# Tuning an antibody against a TusA family sulfurtransferase

The target is a small protein of the TusA sulfurtransferase family, from Ignisphaera aggregans.

Target sequence: MPLVLDLTGENVTCVEHPIVKVVKTLNEIQESEVVVIVSKDDIPSVKILEMIAEKMKFRITEVSEDNNVIKAKLVRETSK

The site is a largely helical surface, edged by loops and a strand, that mixes hydrophobic and charged side chains. The binder is an antibody Fv with a heavy chain (HC) and a light chain (LC), each numbered sequentially.

Starting design: VH: QVQLVQSGAEVKKPGASVKVSCKASGYISPSSLIHWVRQAPGQGLEWMGETLAAPDLATYNEKFKGKATMTRDTSTSTAYMELSSLRSEDTAVYYCTIDDGKEYYLRYWGQGTLVTVSS VL: DIVMTQTPLSLSVTPGQPASISCRSSQSLVYFNGENYLEWYLQKPGQSPKLLIYKASNRFSGVPDRFSGSGSGTGFTLKISRVEAEDVGVYYCFQNLKAPSTFGGGTKLEIK

Predicted structure:
Amino acid sequence: MPLVLDLTGENVTCVEHPIVKVVKTLNEIQESEVVVIVSKDDIPSVKILEMIAEKMKFRITEVSEDNNVIKAKLVRETSK
Amino acid sequence: QVQLVQSGAEVKKPGASVKVSCKASGYISPSSLIHWVRQAPGQGLEWMGETLAAPDLATYNEKFKGKATMTRDTSTSTAYMELSSLRSEDTAVYYCTIDDGKEYYLRYWGQGTLVTVSS
Amino acid sequence: DIVMTQTPLSLSVTPGQPASISCRSSQSLVYFNGENYLEWYLQKPGQSPKLLIYKASNRFSGVPDRFSGSGSGTGFTLKISRVEAEDVGVYYCFQNLKAPSTFGGGTKLEIK
Repeated sequence: MPLVLDLTGENVTCVEHPIVKVVKTLNEIQESEVVVIVSKDDIPSVKILEMIAEKMKFRITEVSEDNNVIKAKLVRETSK
Repeated sequence: QVQLVQSGAEVKKPGASVKVSCKASGYISPSSLIHWVRQAPGQGLEWMGETLAAPDLATYNEKFKGKATMTRDTSTSTAYMELSSLRSEDTAVYYCTIDDGKEYYLRYWGQGTLVTVSS
Repeated sequence: DIVMTQTPLSLSVTPGQPASISCRSSQSLVYFNGENYLEWYLQKPGQSPKLLIYKASNRFSGVPDRFSGSGSGTGFTLKISRVEAEDVGVYYCFQNLKAPSTFGGGTKLEIK
């Protein structure tokens, strides 16, 4: 049962942009895997999630998307 | 529609630094990537790195780590690339370019900034 | 790094004749979503590069339909069905799948 970060909730407030929330969550969690779900209105391309994942020492291992949503599984990279 | 206007040509001596600016007019999505591409005289295009428009994240081509520093000022919609410890090999045209915010191809290109490094 | 190899290095083409430019990548450019992250750019003399094709085969808005892109995985082709004088310049393929993003070496198109 991987952790799920679902940022597609109906009235995501203007407290934080979803990009910022993804970065903060990846920095805070201890889990080795997380499923990130985002709206294409906020993060329109998996390219952005790839950039964030690489910076935060995660890799994307699975991606699915439709016209509205990107769902990606991120796995923590083991240090070499 | 976005228009990118870069700072003017620079002539520098070896060892100096230069900071190239790239001012955007029009809307830039917080999720857009700002890229820098160089072209040495008579040579092809070379990708240098990219930054996110909202948070100050950057991914550098390893070749330019330590040489280039990419930053931005969101209040003025301006991206910057600083090149340090200039050498004659750094003589090139430097382009800024920004994706379309959707398919992430390089849609908008600045006019280029010629940086000439000579003794 | 993904190496992008373009052939030929230059073309000299009579107006109205077809042209074909090849691009090979050292690694597959297919992502999990089935898309090929391969783009084609044209740099006309004295100008900034301009997008022609994205995701291997999608013609950018306003690009004439004589331009077409094809290919998948590691092999890609840009075709011009009938070359016009305005097509002169240097063509670049570009992979935008894995950092560092990389350009091919370029193909110079000239009118004979």

At the start, the HC reaches target Ile19, Lys47, Ile48, Met51 and Lys55, while the LC lies over Val46, Glu50 and the strand. Each step mutates the parent, the best design so far, and is compared with it. All structures and binding outcomes here are computational estimates, and none has been measured.

## Step 1: HC Tyr104Asp + LC Tyr31Met

Predicted binding is about the same. In CDR-H3, HC Tyr104 lies along target Pro44, Ser45, Lys47 and Ile48, whereas Asp only hydrogen-bonds to Ser45. In CDR-L1, Met31 keeps target Val46 but loses Glu50 and Val63. The contacts don't explain why these losses cost so little.

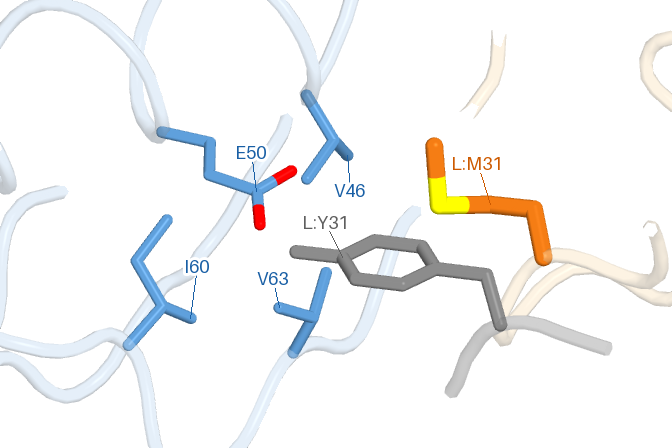
LC Tyr31Met near target Val46, Glu50, Ile60 and Val63, with the old side chain gray, the new one orange and target residues blue. Here and below, any dashes link polar atoms that lie close in one sampled model; the discussion ignores those that don't recur across predictions.

## Step 2: HC Leu57Glu + LC Tyr31Leu

The pair is predicted to bind about as tightly as the parent. HC Glu57, in CDR-H2, adds a salt bridge to target Lys55. LC Leu31 touches target Val46, Lys47 and Glu50 but cannot make tyrosine's hydrogen bond to Glu50. Lost HC contacts with target Ile19 and Ile48 may offset any gain.

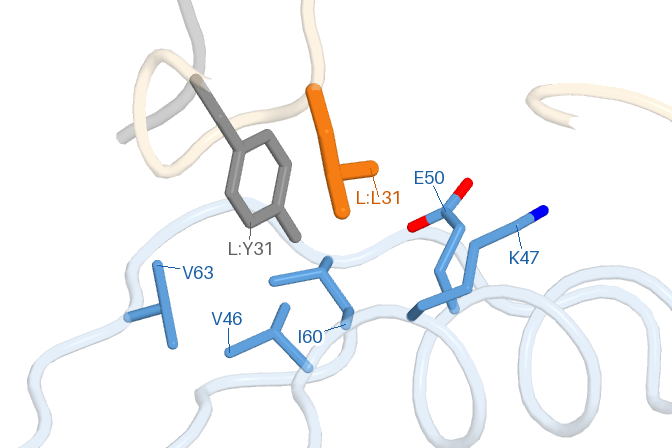
LC Tyr31Leu beside target Val46, Lys47, Glu50, Ile60 and Val63.

## Step 3: HC Leu52Ile + HC Ala58Asn

This variant is predicted to bind more weakly. In the parent's CDR-H2, Leu52 nestles against target Ile19, Ile48 and Met51, and the Ala58 backbone hydrogen-bonds to target Lys55. Isoleucine branches closer to the backbone and may fit less well, but the variant's position is too uncertain to tell.

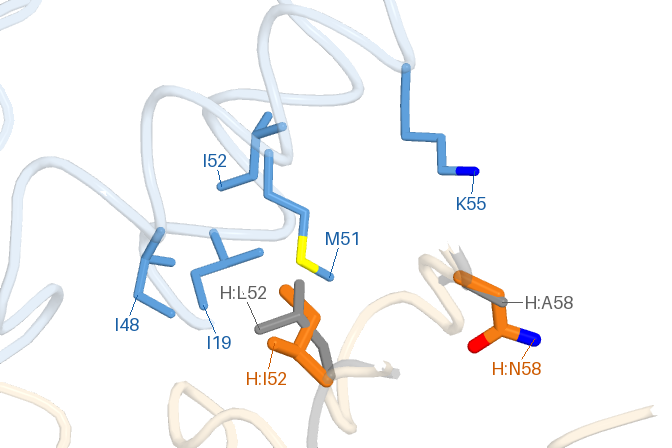
HC Leu52Ile + HC Ala58Asn with target Ile19, Ile48, Met51, Ile52 and Lys55.

## Step 4: HC Leu33Lys + HC Tyr104Trp

Here the Fv is predicted to bind much more weakly, and it cannot be placed reliably. The parent's HC Leu33, in CDR-H1, meets target Lys47, Ile48 and Met51. Lysine would bring positive charge to greasy residues and another lysine, while tryptophan adds bulk nearby. Either could be responsible.

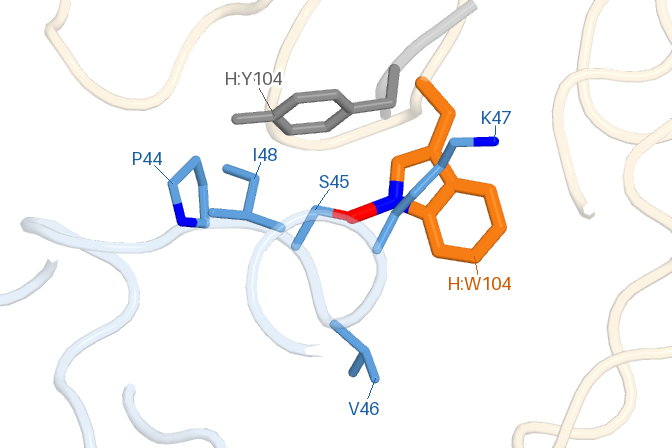
HC Tyr104Trp near target Pro44, Ser45, Val46, Lys47 and Ile48.

## Step 5: HC Thr51Trp + LC Tyr31Lys

Little changes in predicted binding. HC Thr51, in CDR-H2, only grazes target Met51, and Trp finds no lasting contact. LC Lys31 trades the ring's contacts for a salt bridge with target Glu50, while neighboring LC Phe32 loses target Ile60 and Thr61. Charge pairing may roughly repay the lost packing.

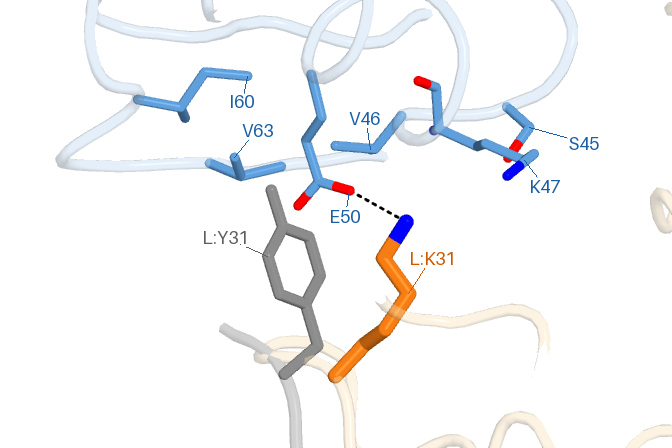
LC Tyr31Lys among target Ser45, Val46, Lys47, Glu50, Ile60 and Val63.

## Step 6: HC Thr51Met + LC Tyr31Trp

With these mutations, the design is predicted to bind more weakly. No dependable structure emerges, so the new contacts are unknown. Since HC position 51 has just tolerated a larger residue, the likelier problem is an oversized LC Trp31 beside target Val46 and Glu50.

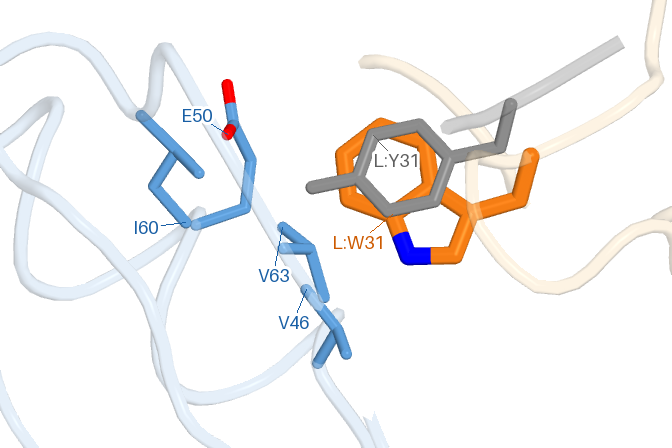
LC Tyr31Trp with target Val46, Glu50, Ile60 and Val63.

## Step 7: HC Asp56Gly + LC Tyr31Phe

This design is predicted to bind more tightly and becomes the parent. LC Phe31 gives up the hydrogen bond to target Glu50 but rests against Val46, Lys47 and Glu50. Neither Asp nor Gly at HC position 56 holds the target, though glycine may let CDR-H2 settle differently. Target Lys55 gains a salt bridge from HC Glu50 and a hydrogen bond from HC Thr59. Either mutation could drive the improvement.

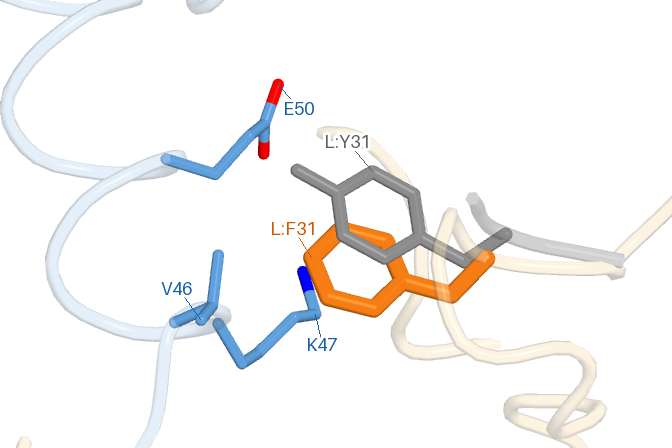
LC Tyr31Phe beside target Val46, Lys47 and Glu50, with the old binder overlaid on the new pose.

## Step 8: HC Leu33Tyr + LC Tyr37Met

Compared with the new parent, this one is predicted to bind more weakly. HC Tyr33 keeps target Met51 but loses Ile48, and the salt bridge from HC Glu50 to target Lys55 disappears. In CDR-L1, Met37 touches target Lys47 as Tyr did. A hydroxyl may suit the hydrophobic patch poorly, although the LC mutation could contribute.

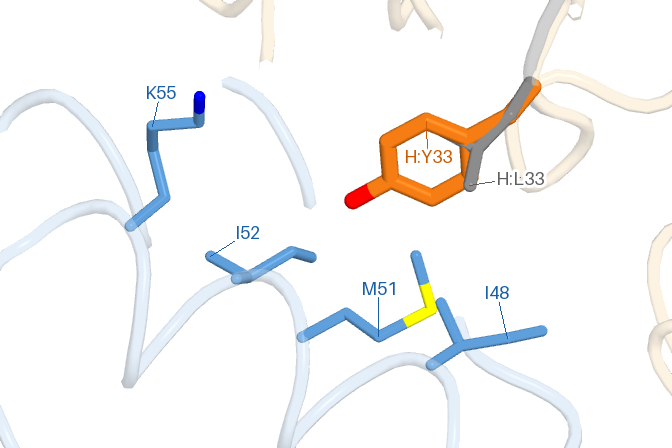
HC Leu33Tyr facing target Ile48, Met51, Ile52 and Lys55.

## Step 9: LC Phe31Asn + LC Ser101Asn

The prediction is essentially unchanged, so the parent stays. LC Asn31 lets go of target Val46, Lys47 and Glu50, and Asn101 in CDR-L3 merely brushes Lys47. A new hydrogen bond from LC Asn96 to target Lys47 may compensate. The ring at LC position 31 appears dispensable.

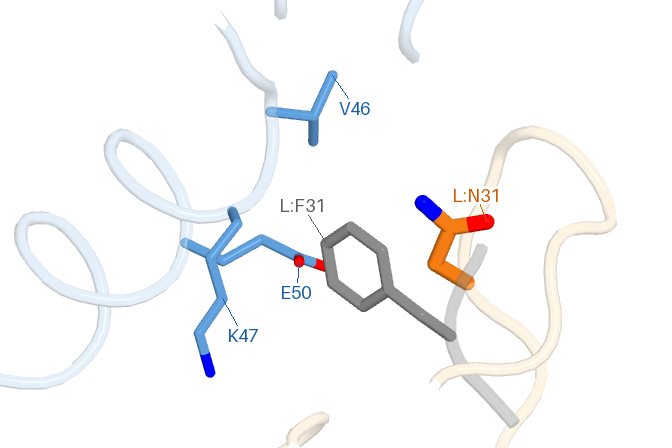
LC Phe31Asn near target Val46, Lys47 and Glu50.

## Step 10: HC Leu57Ala + HC Tyr104Trp

The Fv is predicted to bind more weakly. HC Ala57 still touches target Lys55 but no longer reaches Val23. HC Trp104 meets the same target residues as Tyr, Lys47 and Ile48, so its extra bulk seems to buy nothing. The lost Val23 contact is one plausible cost.

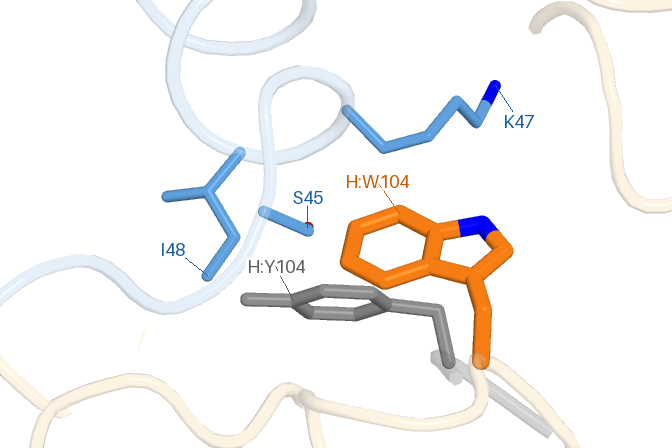
HC Tyr104Trp beside target Ser45, Lys47 and Ile48.

## Step 11: HC Pro30Met + HC Thr59Ile

Predicted binding holds level. In CDR-H1, Met30 touches target His17 just as Pro does. HC Ile59 swaps a hydrogen bond to target Lys55 for contact with Met51, and HC Glu50 loses its salt bridge. Added packing around target Met51 may balance the polar losses.

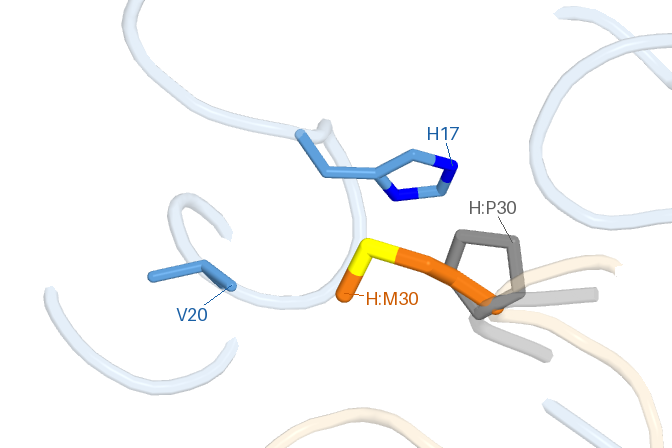
HC Pro30Met near target His17 and Val20.

## Step 12: HC Leu33Phe + LC Phe32Leu

The result is predicted to bind much more tightly, and it becomes the parent. Where HC Leu33 touches target Ile48 and Met51, Phe spans Met51, Ile52 and Lys55. LC Leu32 simply preserves the contact with target Ile60. That points to HC Phe33, though no variant isolates it. A plain ring may suit this greasy helix face better than the hydroxyl of Tyr or the charge of Lys.

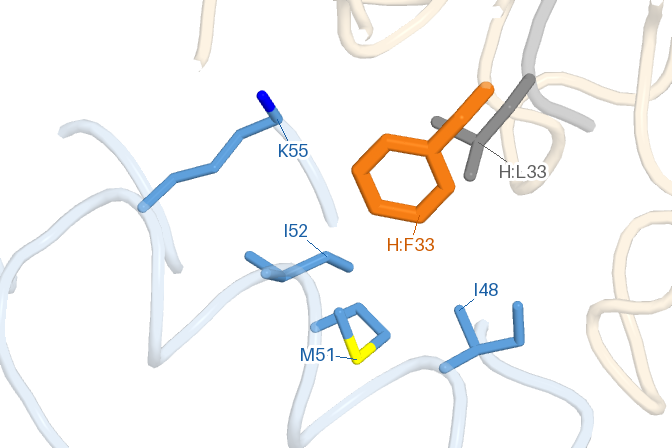
HC Leu33Phe against target Ile48, Met51, Ile52 and Lys55.

## Step 13: HC Tyr104His + LC Lys98Phe

This pair is predicted to bind far more weakly. HC His104 hydrogen-bonds to target Ser45 and touches Lys47 and Ile48, but loses tyrosine's contact with Met51. HC Phe33 also loses target Ile52 and Lys55, and the HC Glu50 salt bridge breaks. In CDR-L3, position 98 only skims the target as either residue, suggesting that the damage comes from the HC.

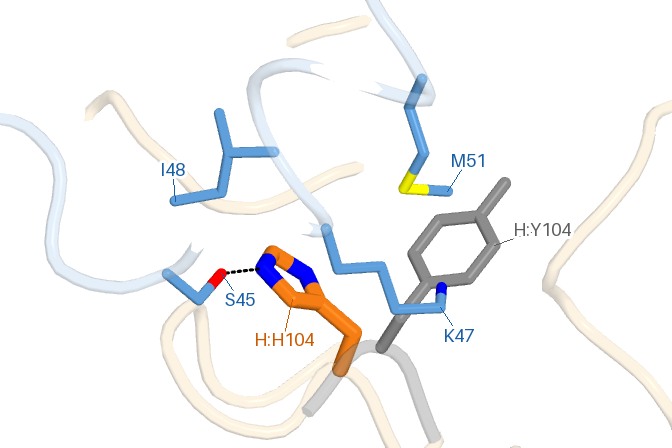
HC Tyr104His with target Ser45, Lys47, Ile48 and Met51.

## Step 14: HC Pro55Phe + HC Tyr104His

Again the design is predicted to bind much more weakly. HC Phe55, in CDR-H2, adds target Val20 to proline's Val23 contact. HC His104 repeats its shift toward target Ser45, with the same losses at HC Phe33 and Glu50. Seeing this with different partner mutations implicates histidine.

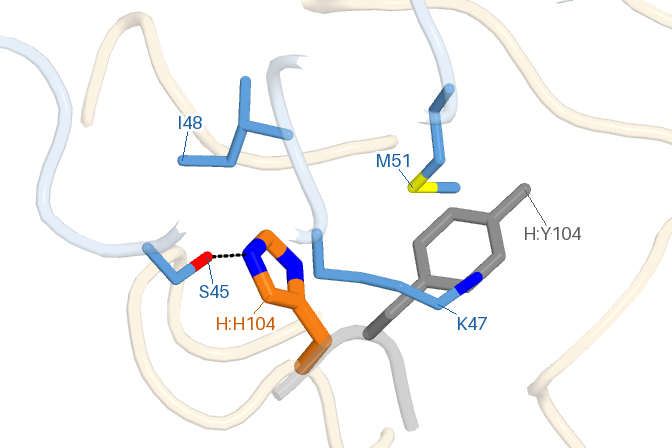
HC Tyr104His near target Ser45, Lys47, Ile48 and Met51.

## Step 15: HC Ala58Glu + HC Tyr104Asp

These mutations give a design predicted to bind more weakly. HC Glu58 loses alanine's faint touch on target Lys55. HC Asp104 forms a salt bridge with target Lys47 but leaves Met51, and HC Phe33 loses target Ile52. Asp is tolerated in step 1, so tyrosine may matter more once it reaches Met51, or Glu58 may carry the cost.

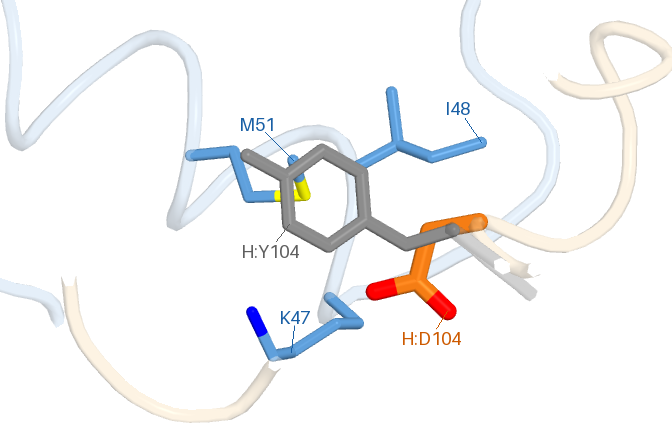
HC Tyr104Asp beside target Lys47, Ile48 and Met51.

## Step 16: HC Asp99Trp + LC Leu97Arg

Despite added contacts, the variant is predicted to bind far more weakly. In CDR-H3, Asp99 scarcely reaches target Ile48, while Trp presses on Lys47, Ile48 and Met51. In CDR-L3, Arg97 keeps the backbone hydrogen bond to target Lys47 and pairs with target Glu50, but brings its charge close to Lys47. Repulsion or crowding could explain the drop, and HC Phe33 again loses target Ile52.

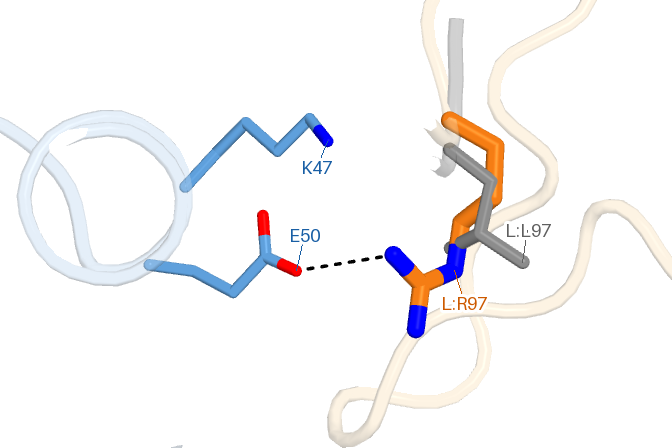
LC Leu97Arg with target Lys47 and Glu50.

## Step 17: HC Pro55Lys + LC Ala99Thr

This combination is predicted to bind more tightly and is kept. In CDR-L3, Ala99 hardly reaches target Glu54, whereas Thr lies against it and hydrogen-bonds through both side chain and backbone. HC Lys55 retains the target Val23 contact, though close to the like charge of target Lys24, and HC Ala54 picks up target Ile19. Threonine seems the likelier source of the gain, but it is not tested alone.

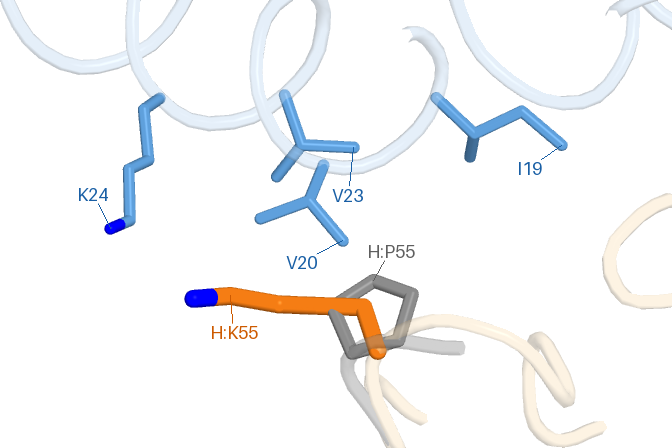
HC Pro55Lys near target Ile19, Val20, Val23 and Lys24.

## What this target wants

The best design comes from step 17 and carries HC Leu33Phe + HC Pro55Lys + HC Asp56Gly + LC Tyr31Phe + LC Phe32Leu + LC Ala99Thr. It is predicted to bind much more tightly than the start, with a confidently modelled interface.

Final design: VH: QVQLVQSGAEVKKPGASVKVSCKASGYISPSSFIHWVRQAPGQGLEWMGETLAAKGLATYNEKFKGKATMTRDTSTSTAYMELSSLRSEDTAVYYCTIDDGKEYYLRYWGQGTLVTVSS VL: DIVMTQTPLSLSVTPGQPASISCRSSQSLVFLNGENYLEWYLQKPGQSPKLLIYKASNRFSGVPDRFSGSGSGTGFTLKISRVEAEDVGVYYCFQNLKTPSTFGGGTKLEIK

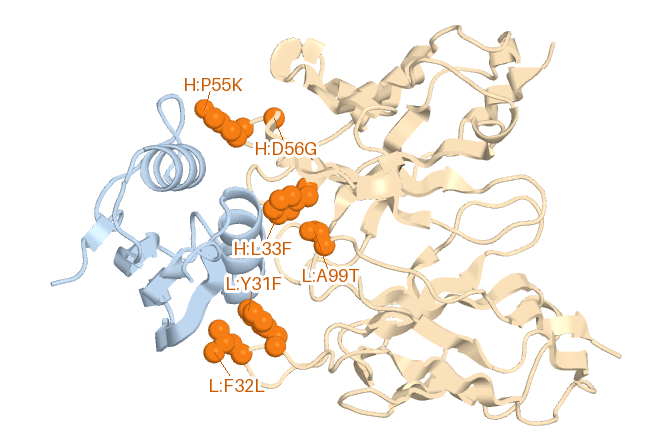
The final complex, with the target pale blue, the binder pale orange and side chains that differ from the start as orange spheres.

The predictions favor hydrophobic cover for the target's helices: Phe at HC position 33 over Met51 and Lys55, Tyr at HC position 104 across Lys47, Ile48 and Met51, and leucines at HC positions 52 and 57 reaching Ile19, Ile52 and Val23.

Around that core, they favor well-placed polar partners. HC Glu50 and Thr59 hold target Lys55, the backbones of LC Asn96 and Leu97 hold target Lys47, and LC Thr99 meets target Glu54. LC position 31 is forgiving, with Phe in the best design.

Because the mutations come in pairs, the warnings are inferences. The predictions argue against Lys or Tyr at HC position 33, His or Trp at HC position 104, Trp at LC position 31, and added bulk or positive charge beside target Lys47. They give little reason to trade away packing for a new salt bridge.